# Designing a minibinder for a strand edge of thiamine diphosphokinase

How does a small protein hold on to an exposed β-strand? The backbone offers hydrogen bonds, but the side chains around it mix greasy surfaces with charges, and burying a charge without a partner is costly. That is the problem at this site on thiamine diphosphokinase from Balneolaceae.

The target sequence: MDVHAVIVSNGMAPKASLIKSETEKADLVIGADGGGNALLEQNISPDVVIGDLDSFIKPNKVHFELIHDPDQETNDLEKALKYASDQGAESCTVLGMYGLRMDHALKNISVLKQFTPKFKQLVFKDDRFSTWHISQKIEAKVEKGTVISLFPLSGKTSGIVTKGLKYSLDDESLENGLRDGTSNEASEELISVEVKEGDLVVFIENKGTVEVVYWR

Our starting binder, 64 residues long: MSEPELELQIIASRPLTPEELAAKRRSAIAFLREVIERHGLADRVEIFDDGQPYIIETRSKRGR

Here is the predicted structure of the unmutated complex.
């Protein structure tokens, strides 16, 4: 059974329309700690709220599963992603993972890397960007001028070939701390990013309708 | 080694009407087919529709 999960994490809540549209697509709706508050504020009952629950405001009546996991070795997003995987989710979209503390946002980007192999597709989505961790290839149909950022999270990434970007890479390298590909943009409607060795975090602006083919 | 798996996701900046979504799904399926053909994967993977309106998956054609 192909299950799609949506997780609302404990960062800055996205717009109500994004929460509603993404949860309508989901078979499984998860609040990661305070992300449960954002769901309930929109009158969306999660299937589960999981975490150490220090930020979650418990309502008078709870009509969903509430899982207290006090493990200090993992953050609440990790707990939610593990739960989604254990429930058989094959794709997952995460909302609300950035926008407050930067150290939490950086940790959550590391979690994107850690959990991407657990799903056919794992995407982080906020009001402005959709974000993937790739170790092979991503292709997309976008509007010209769509902002696309390439970030070499894990150190050196080599053999990068892009198509359809304003600042192209042709068998080139990016390296965290030395060279990155932030603030690139689509010069064509069809773009691709392929890597030979290493990985990238790829940000694609939510401009118009984007069709993304992810290589697992 | 595992067979290649591809997944297409439609990402909209606003909610789509049912008519808009149907049109985007047709375009997305054509795009995914073109990607499969361009990379020589037509004998190895096939498009698999499991009823998810914004997600189009492939699966292996193993044994074909």
């Amino acid at each position: 059974m192909d299950v799609h999960a949506v997780i609302v994490s404990n960062g800055m809540a996205p717009k109500a329309s994004l929460i509603k549209s993404e949860t309508e697509k989901a078979d499984l709706v998860i609040g990661a700690d305070g992300g449960g508050n954002a769901l309930l504020e929109q009158n969306i009952s999660p299937d589960v709220v999981i975490g150490d629950l220090d930020s979650f405001i418990k309502p008078n009546k709870v009509h969903f599963e509430l899982i207290h996991d006090p493990d200090q070795e993992t953050n609440d997003l990790e707990k939610a992603l593990k739960y989604a995987s254990d429930q058989g989710a094959e794709s997952c979209t995460v909302l609300g993972m950035y926008g407050l503390r930067m150290d939490h946002a950086l940790k959550n980007i590391s979690v994107l890397k850690q959990f991407t192999p657990k799903f056919k597709q794992l995407v982080f989505k906020d009001d402005r960007f959709s974000t993937w961790h790739i170790s092979q290839k991503i292709e997309a149909k976008v509007e010209k001028g769509t902002v696309i950022s390439l970030f070499p999270l894990s150190g050196k990434t080599s053999g990068i070939v892009t198509k359809g970007l304003k600042y192209s890479l042709d068998d080139e390298s990016l390296e965290n701390g030395l060279r990155d590909g932030t603030s690139n943009e689509a010069s064509e409607e069809l773009i691709s990013v392929e890597v030979k060795e290493g990985d990238l975090v790829v940000f694609i602006e939510n401009k118009g309708t984007v069709e993304v083919v992810y290589w697992r | 080694m595992s067979e290649p798996e591809l997944e297409l996701q439609i990402i909209a900046s606003r909610p789509l009407t049912p008519e808009e979504l149907a049109a985007k799904r047709r375009s997305a399926i054509a795009f995914l087919r073109e990607v499969i053909e361009r990379h020589g994967l037509a004998d190895r993977v096939e498009i698999f529709d499991d009823g998810q309106p914004y997600i189009i998956e492939t699966r292996s054609k193993r044994g074909r």

The binder's first strand pairs with the target's C-terminal strand, from G208 to R216, and its helix lies across the target's V213 and W215. All structures and shifts in binding here come from computation, and none has been checked by experiment. We compare each mutant with the template, the best design so far, and carry changes forward only when a mutant replaces it.

## E7A

With E7A, predicted binding is about the same. The binder's glutamate hydrogen-bonds to the target's Q121. Alanine packs there instead and keeps the backbone bond to the target's Y214, while the binder's L8 gains a backbone bond to Q121. The acid seems dispensable, but the template stays.

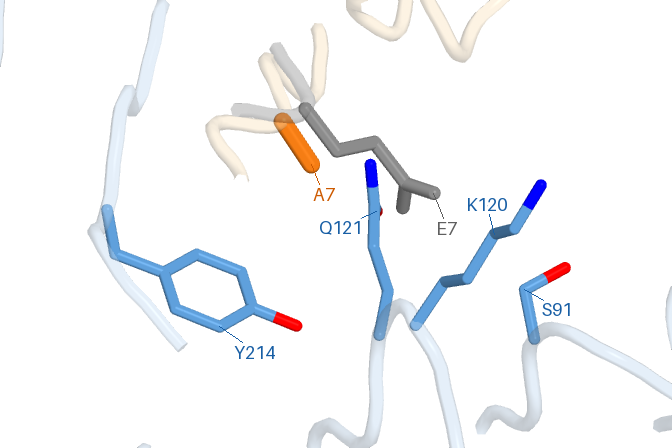
E7A near the target's Q121 and Y214, with the old side chain gray, the new one orange and target residues blue. The close-ups each come from a single predicted structure, whose polar contacts are dashed; the text counts only contacts that most of the models share.

## A28I

A28I makes the design far less likely to bind, by the model. The helix alanine sits against the target's E211, and with isoleucine no reliable complex emerges. A branched side chain may simply not fit.

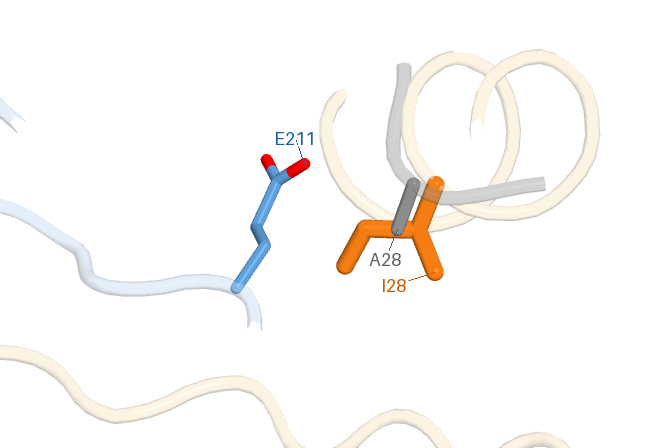
A28I beside the target's E211.

## A28N/Y54V

The modelled interface deteriorates sharply with A28N/Y54V, leaving no trustworthy pose. In the template, A28 touches the target's E211 and the loop residue Y54 rests on the target's K25. Crowding at position 28 could again be responsible, but we cannot separate it from losing the ring.

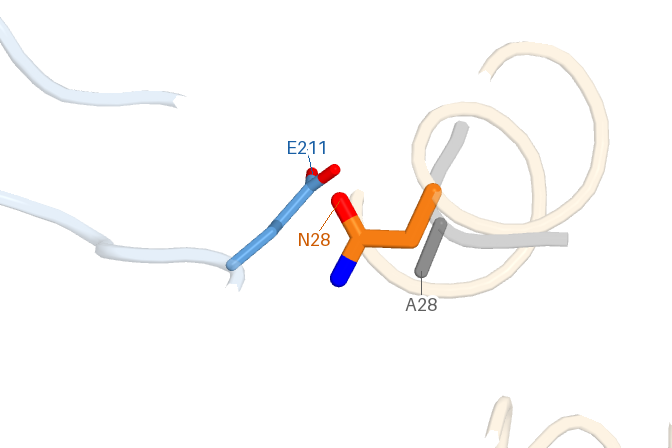
A28N and the target's E211, with the mutant laid onto the template's pose.

## L8Y

For L8Y, predicted binding is much weaker. This strand leucine packs against the target's V213, whereas the tyrosine mutant cannot be placed with confidence. Perhaps the larger, polar-tipped ring disturbs the strand pairing.

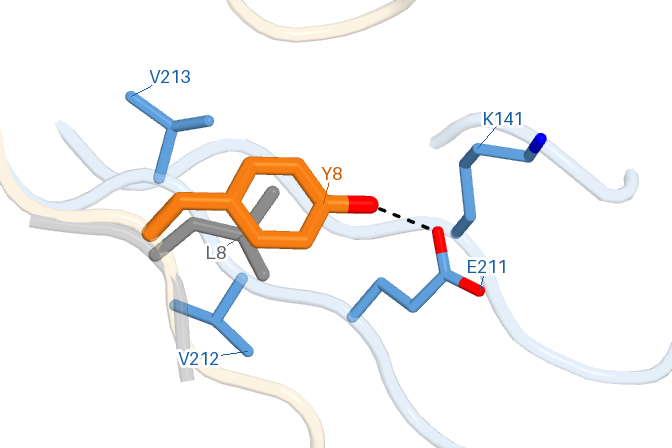
L8Y among the target's K141, E211, V212 and V213.

## L8A/Q52S

L8A/Q52S leaves the modelled interface about as good as before, so we keep the template. Alanine only grazes the target's V212 and V213, and loop position 52 stays marginal near the target's D2. The binder gains hydrogen bonds to the target's W132 and K125 but loses E7's bond to Q121. Position 8 apparently tolerates shrinking better than growing.

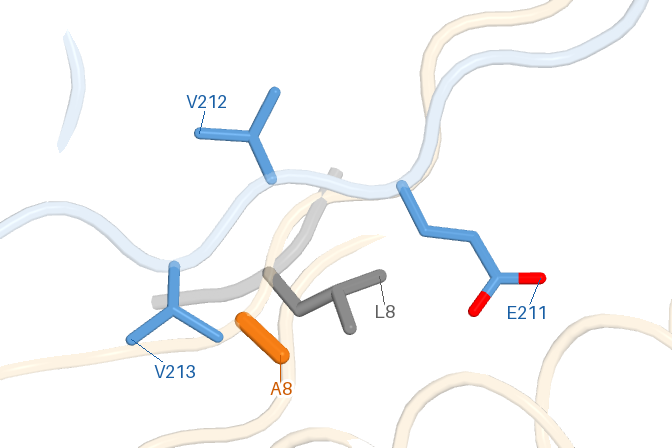
L8A beside the target's E211, V212 and V213.

## H39R

H39R weakens predicted binding. The helix histidine hydrogen-bonds to the target's K137 and E139. Arginine forms a salt bridge with E139 and still packs on the target's W215, but brings its positive charge close to K137. That repulsion may outweigh the bridge, and the binder's strand also loses bonds to the target's Q121 and R216.

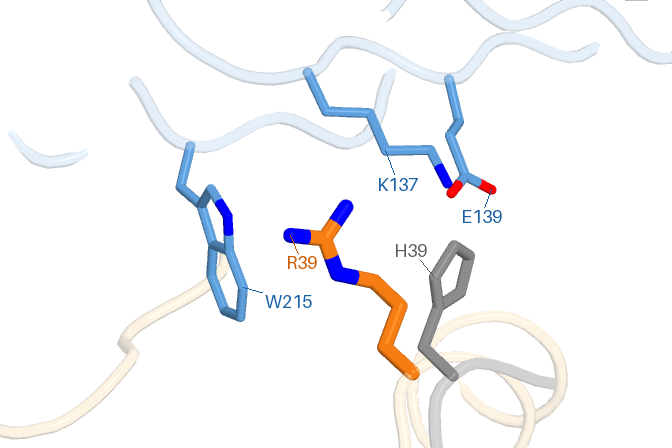
H39R with the target's K137, E139 and W215.

## E7K/S27N

By the model, E7K/S27N is less likely to bind. The template's E7 and S27 hydrogen-bond to the target's Q121 and E211, respectively. The mutant has no dependable pose, so contacts cannot tell us which change matters.

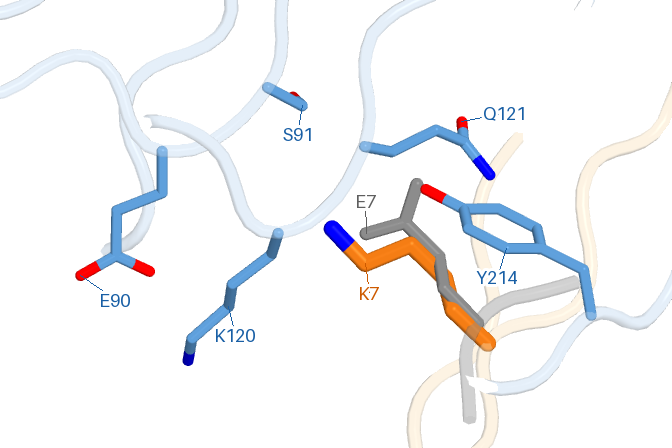
E7K near the target's E90, K120, Q121 and Y214.

## F31M/L41I

With F31M/L41I, the modelled interface deteriorates. The helix phenylalanine spans the target's A140, K141, L190, E211 and V213. Methionine reaches E139 but lets go of L190 and E211, while loop position 41 still meets the target's W215. A broad ring probably covers this patch better, though neither change is tested alone.

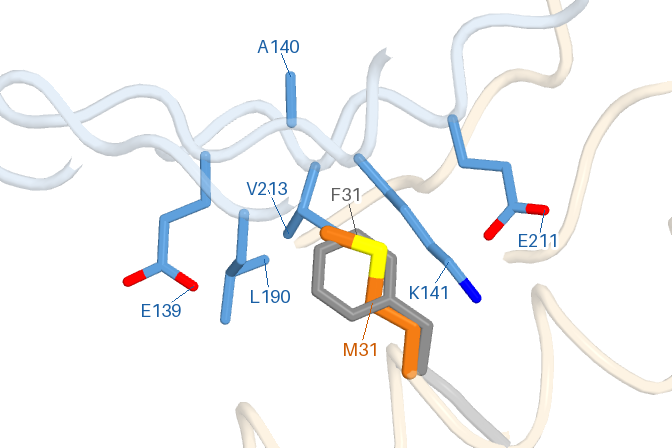
F31M against the target's A140, K141, L190 and V213.

## A12P

Predicted binding is stronger with A12P. At the end of the binder's first strand, alanine scarcely reaches the target. With proline, the backbone hydrogen-bonds to the target's K125, and the binder's S13 packs on the target's K207. Proline restricts the backbone, plausibly holding it in a useful shape. This becomes the template.

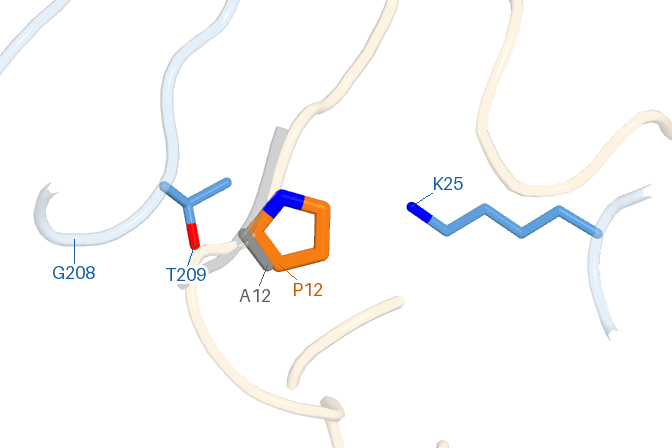
A12P near the target's K25, G208 and T209.

## V35E

V35E causes a large drop in predicted binding. The helix valine packs on the target's E139 and V213. Glutamate loses V213 and puts acid next to acid at E139, so we probably pay for both repulsion and lost hydrophobic contact.

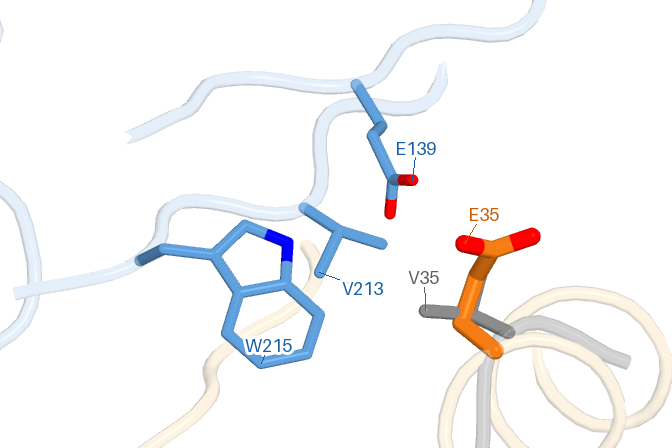
V35E facing the target's E139, V213 and W215.

## A28L

With A28L, the model finds binding far less likely and gives no credible pose. Alanine now only brushes the target's E211, yet every larger residue tried here fares badly. Its value seems to lie in being small, perhaps letting the helix sit close.

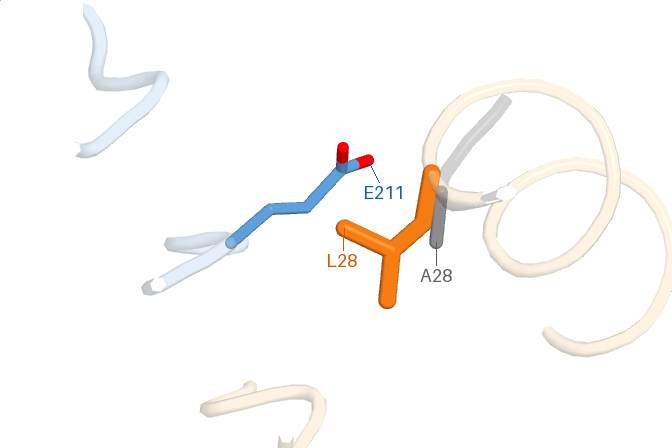
A28L and the target's E211, with the mutant superposed on the template's pose.

## Q9M/H39N

The modelled interface improves with Q9M/H39N. Methionine keeps glutamine's packing on the target's Q121 and its backbone bond to V212, and also reaches V123. Asparagine preserves histidine's contacts with the target's K137, E139 and W215. Elsewhere, the binder's S27 gains a hydrogen bond to the target's K141. Extra hydrophobic contact is a tempting explanation, but the changes arrive together, and both enter the template.

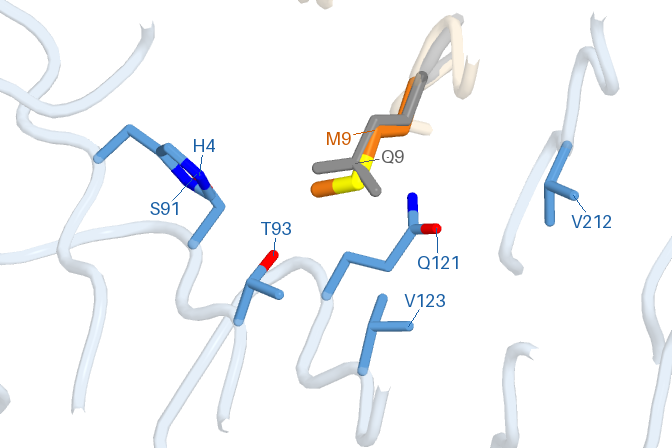
Q9M among the target's Q121, V123 and V212.

## M9K/I11L

M9K/I11L gives weaker predicted binding. Lysine hydrogen-bonds to the target's T93 but gives up V123. Leucine keeps the target's W132 and V210 and trades K125 for V212, and the binder's P12 loses its bond to K125. Either change could be responsible.

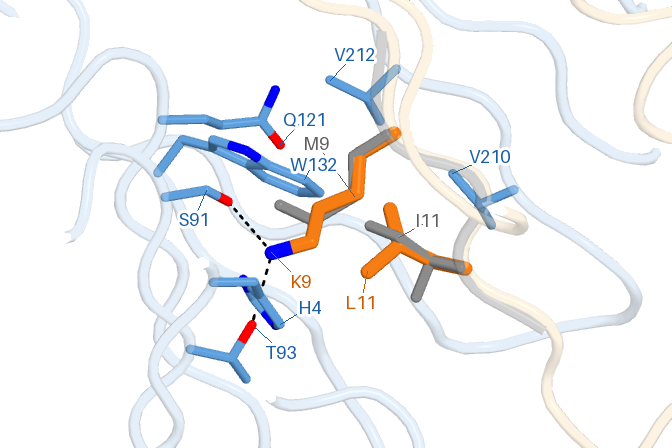
M9K/I11L near the target's T93, Q121, W132, V210 and V212.

## M9I

M9I is less likely to bind, by the model. Isoleucine packs on the target's Q121 and V212 but misses V123, and the binder's I11 and P12 lose hold of the target's K125. Hydrophobicity alone seems insufficient. Since lysine also misses V123, the site may want a side chain that is both long and nonpolar.

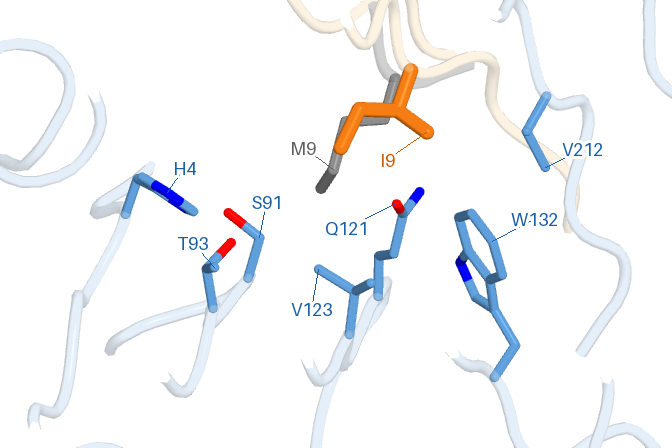
M9I with the target's Q121, V123 and V212.

## K24P

Under K24P, the modelled interface deteriorates. The helix lysine lies on the target's T209, while proline merely skims E211. The binder also loses backbone bonds to the target's K125 and G208. Proline lacks an amide hydrogen and may distort the helix, shifting the neighbouring strand.

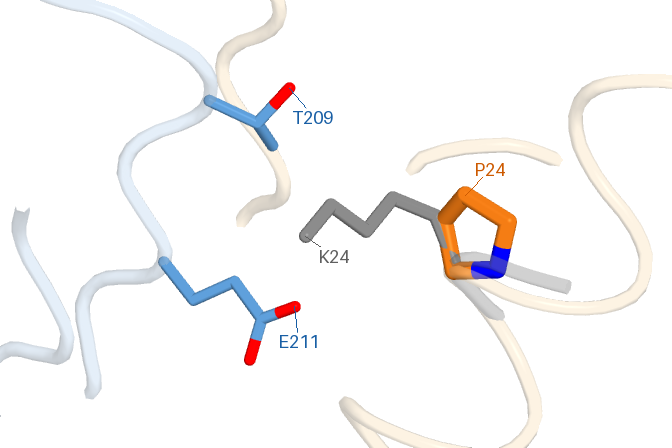
K24P near the target's T209 and E211.

## N39H/I55P

Predicted binding weakens with N39H/I55P. Histidine retains asparagine's hydrogen bonds to the target's K137 and E139. Proline, in the binder's third strand, leaves the target's H4 for D2, and the binder's L8 loses the target's V213. Proline often disrupts strands, which makes it a suspect, but the histidine may contribute.

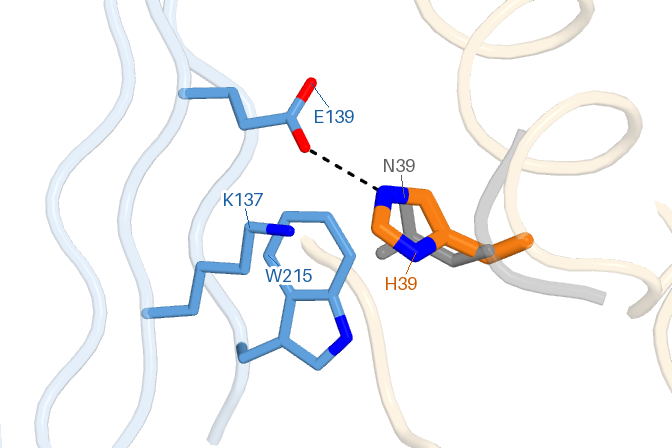
N39H beside the target's K137, E139 and W215.

## L6F/S13F

L6F/S13F is much less likely to bind, by the model. Strand position 6 still packs on the target's V213 and W215. At loop position 13, phenylalanine packs on the target's N206 and G208 and keeps the backbone pairing, but loses serine's side-chain bond to the G208 backbone. The binder's N39 also loses its bond to the target's E139. These losses may contribute, though they hardly explain so large a fall.

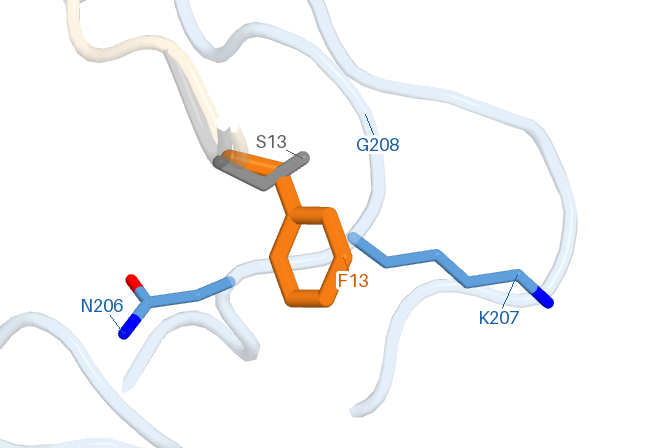
S13F by the target's N206, K207 and G208.

## K24R/I55R

K24R/I55R strengthens predicted binding. R24 keeps lysine's packing on the target's T209 and adds a salt bridge to E211. R55 keeps isoleucine's packing on the target's H4 and adds a hydrogen bond to S91. Each arginine seems to pack with its stem and bond with its tip, although we cannot divide the credit. Both changes are kept.

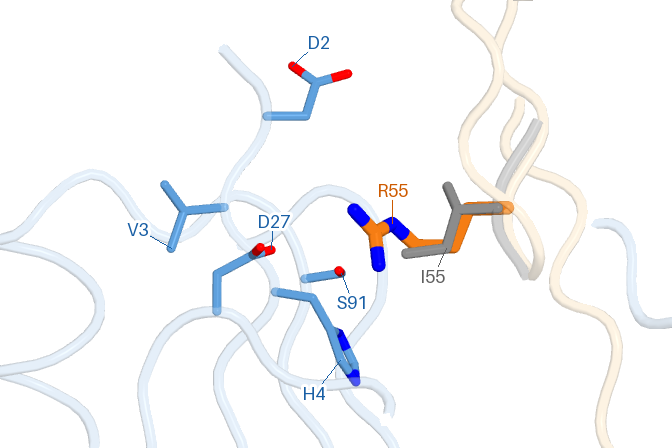
I55R near the target's D2, H4, D27 and S91.

## What this target wants

The best design carries Q9M/A12P/K24R/H39N/I55R. Its predicted binding is far stronger than at the start, and its interface is modelled with confidence.

The final sequence: MSEPELELMIIPSRPLTPEELAARRRSAIAFLREVIERNGLADRVEIFDDGQPYRIETRSKRGR

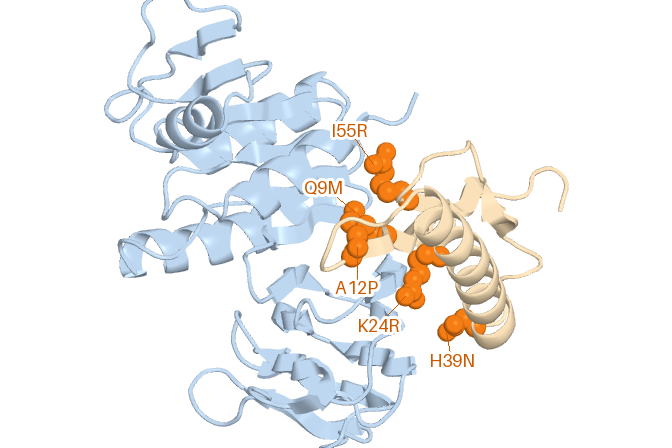
The final complex, with the target pale blue, the binder pale orange and side chains that differ from the start as orange spheres.

The predictions favor a binder strand paired with the target's edge through the backbones of binder positions 5, 7, 9, 11 and 13. Along it, they favor a long nonpolar methionine at 9 reaching the target's V123, and proline at 12. The binder's L6, I11 and S13 remain, though their replacements were only tried alongside other changes.

On the binder's helix, they favor a small alanine at 28, a nonpolar valine at 35, probably an aromatic ring at 31, and a neutral hydrogen-bonding residue at 39, between the target's K137 and E139. Arginines at binder positions 24 and 55 are favored as a pair, meeting the target's E211 and S91.

They disfavor extra bulk at binder positions 8 and 28, proline at 24 and possibly 55, and charges that face their own kind, as glutamate does at 35 and arginine at 39.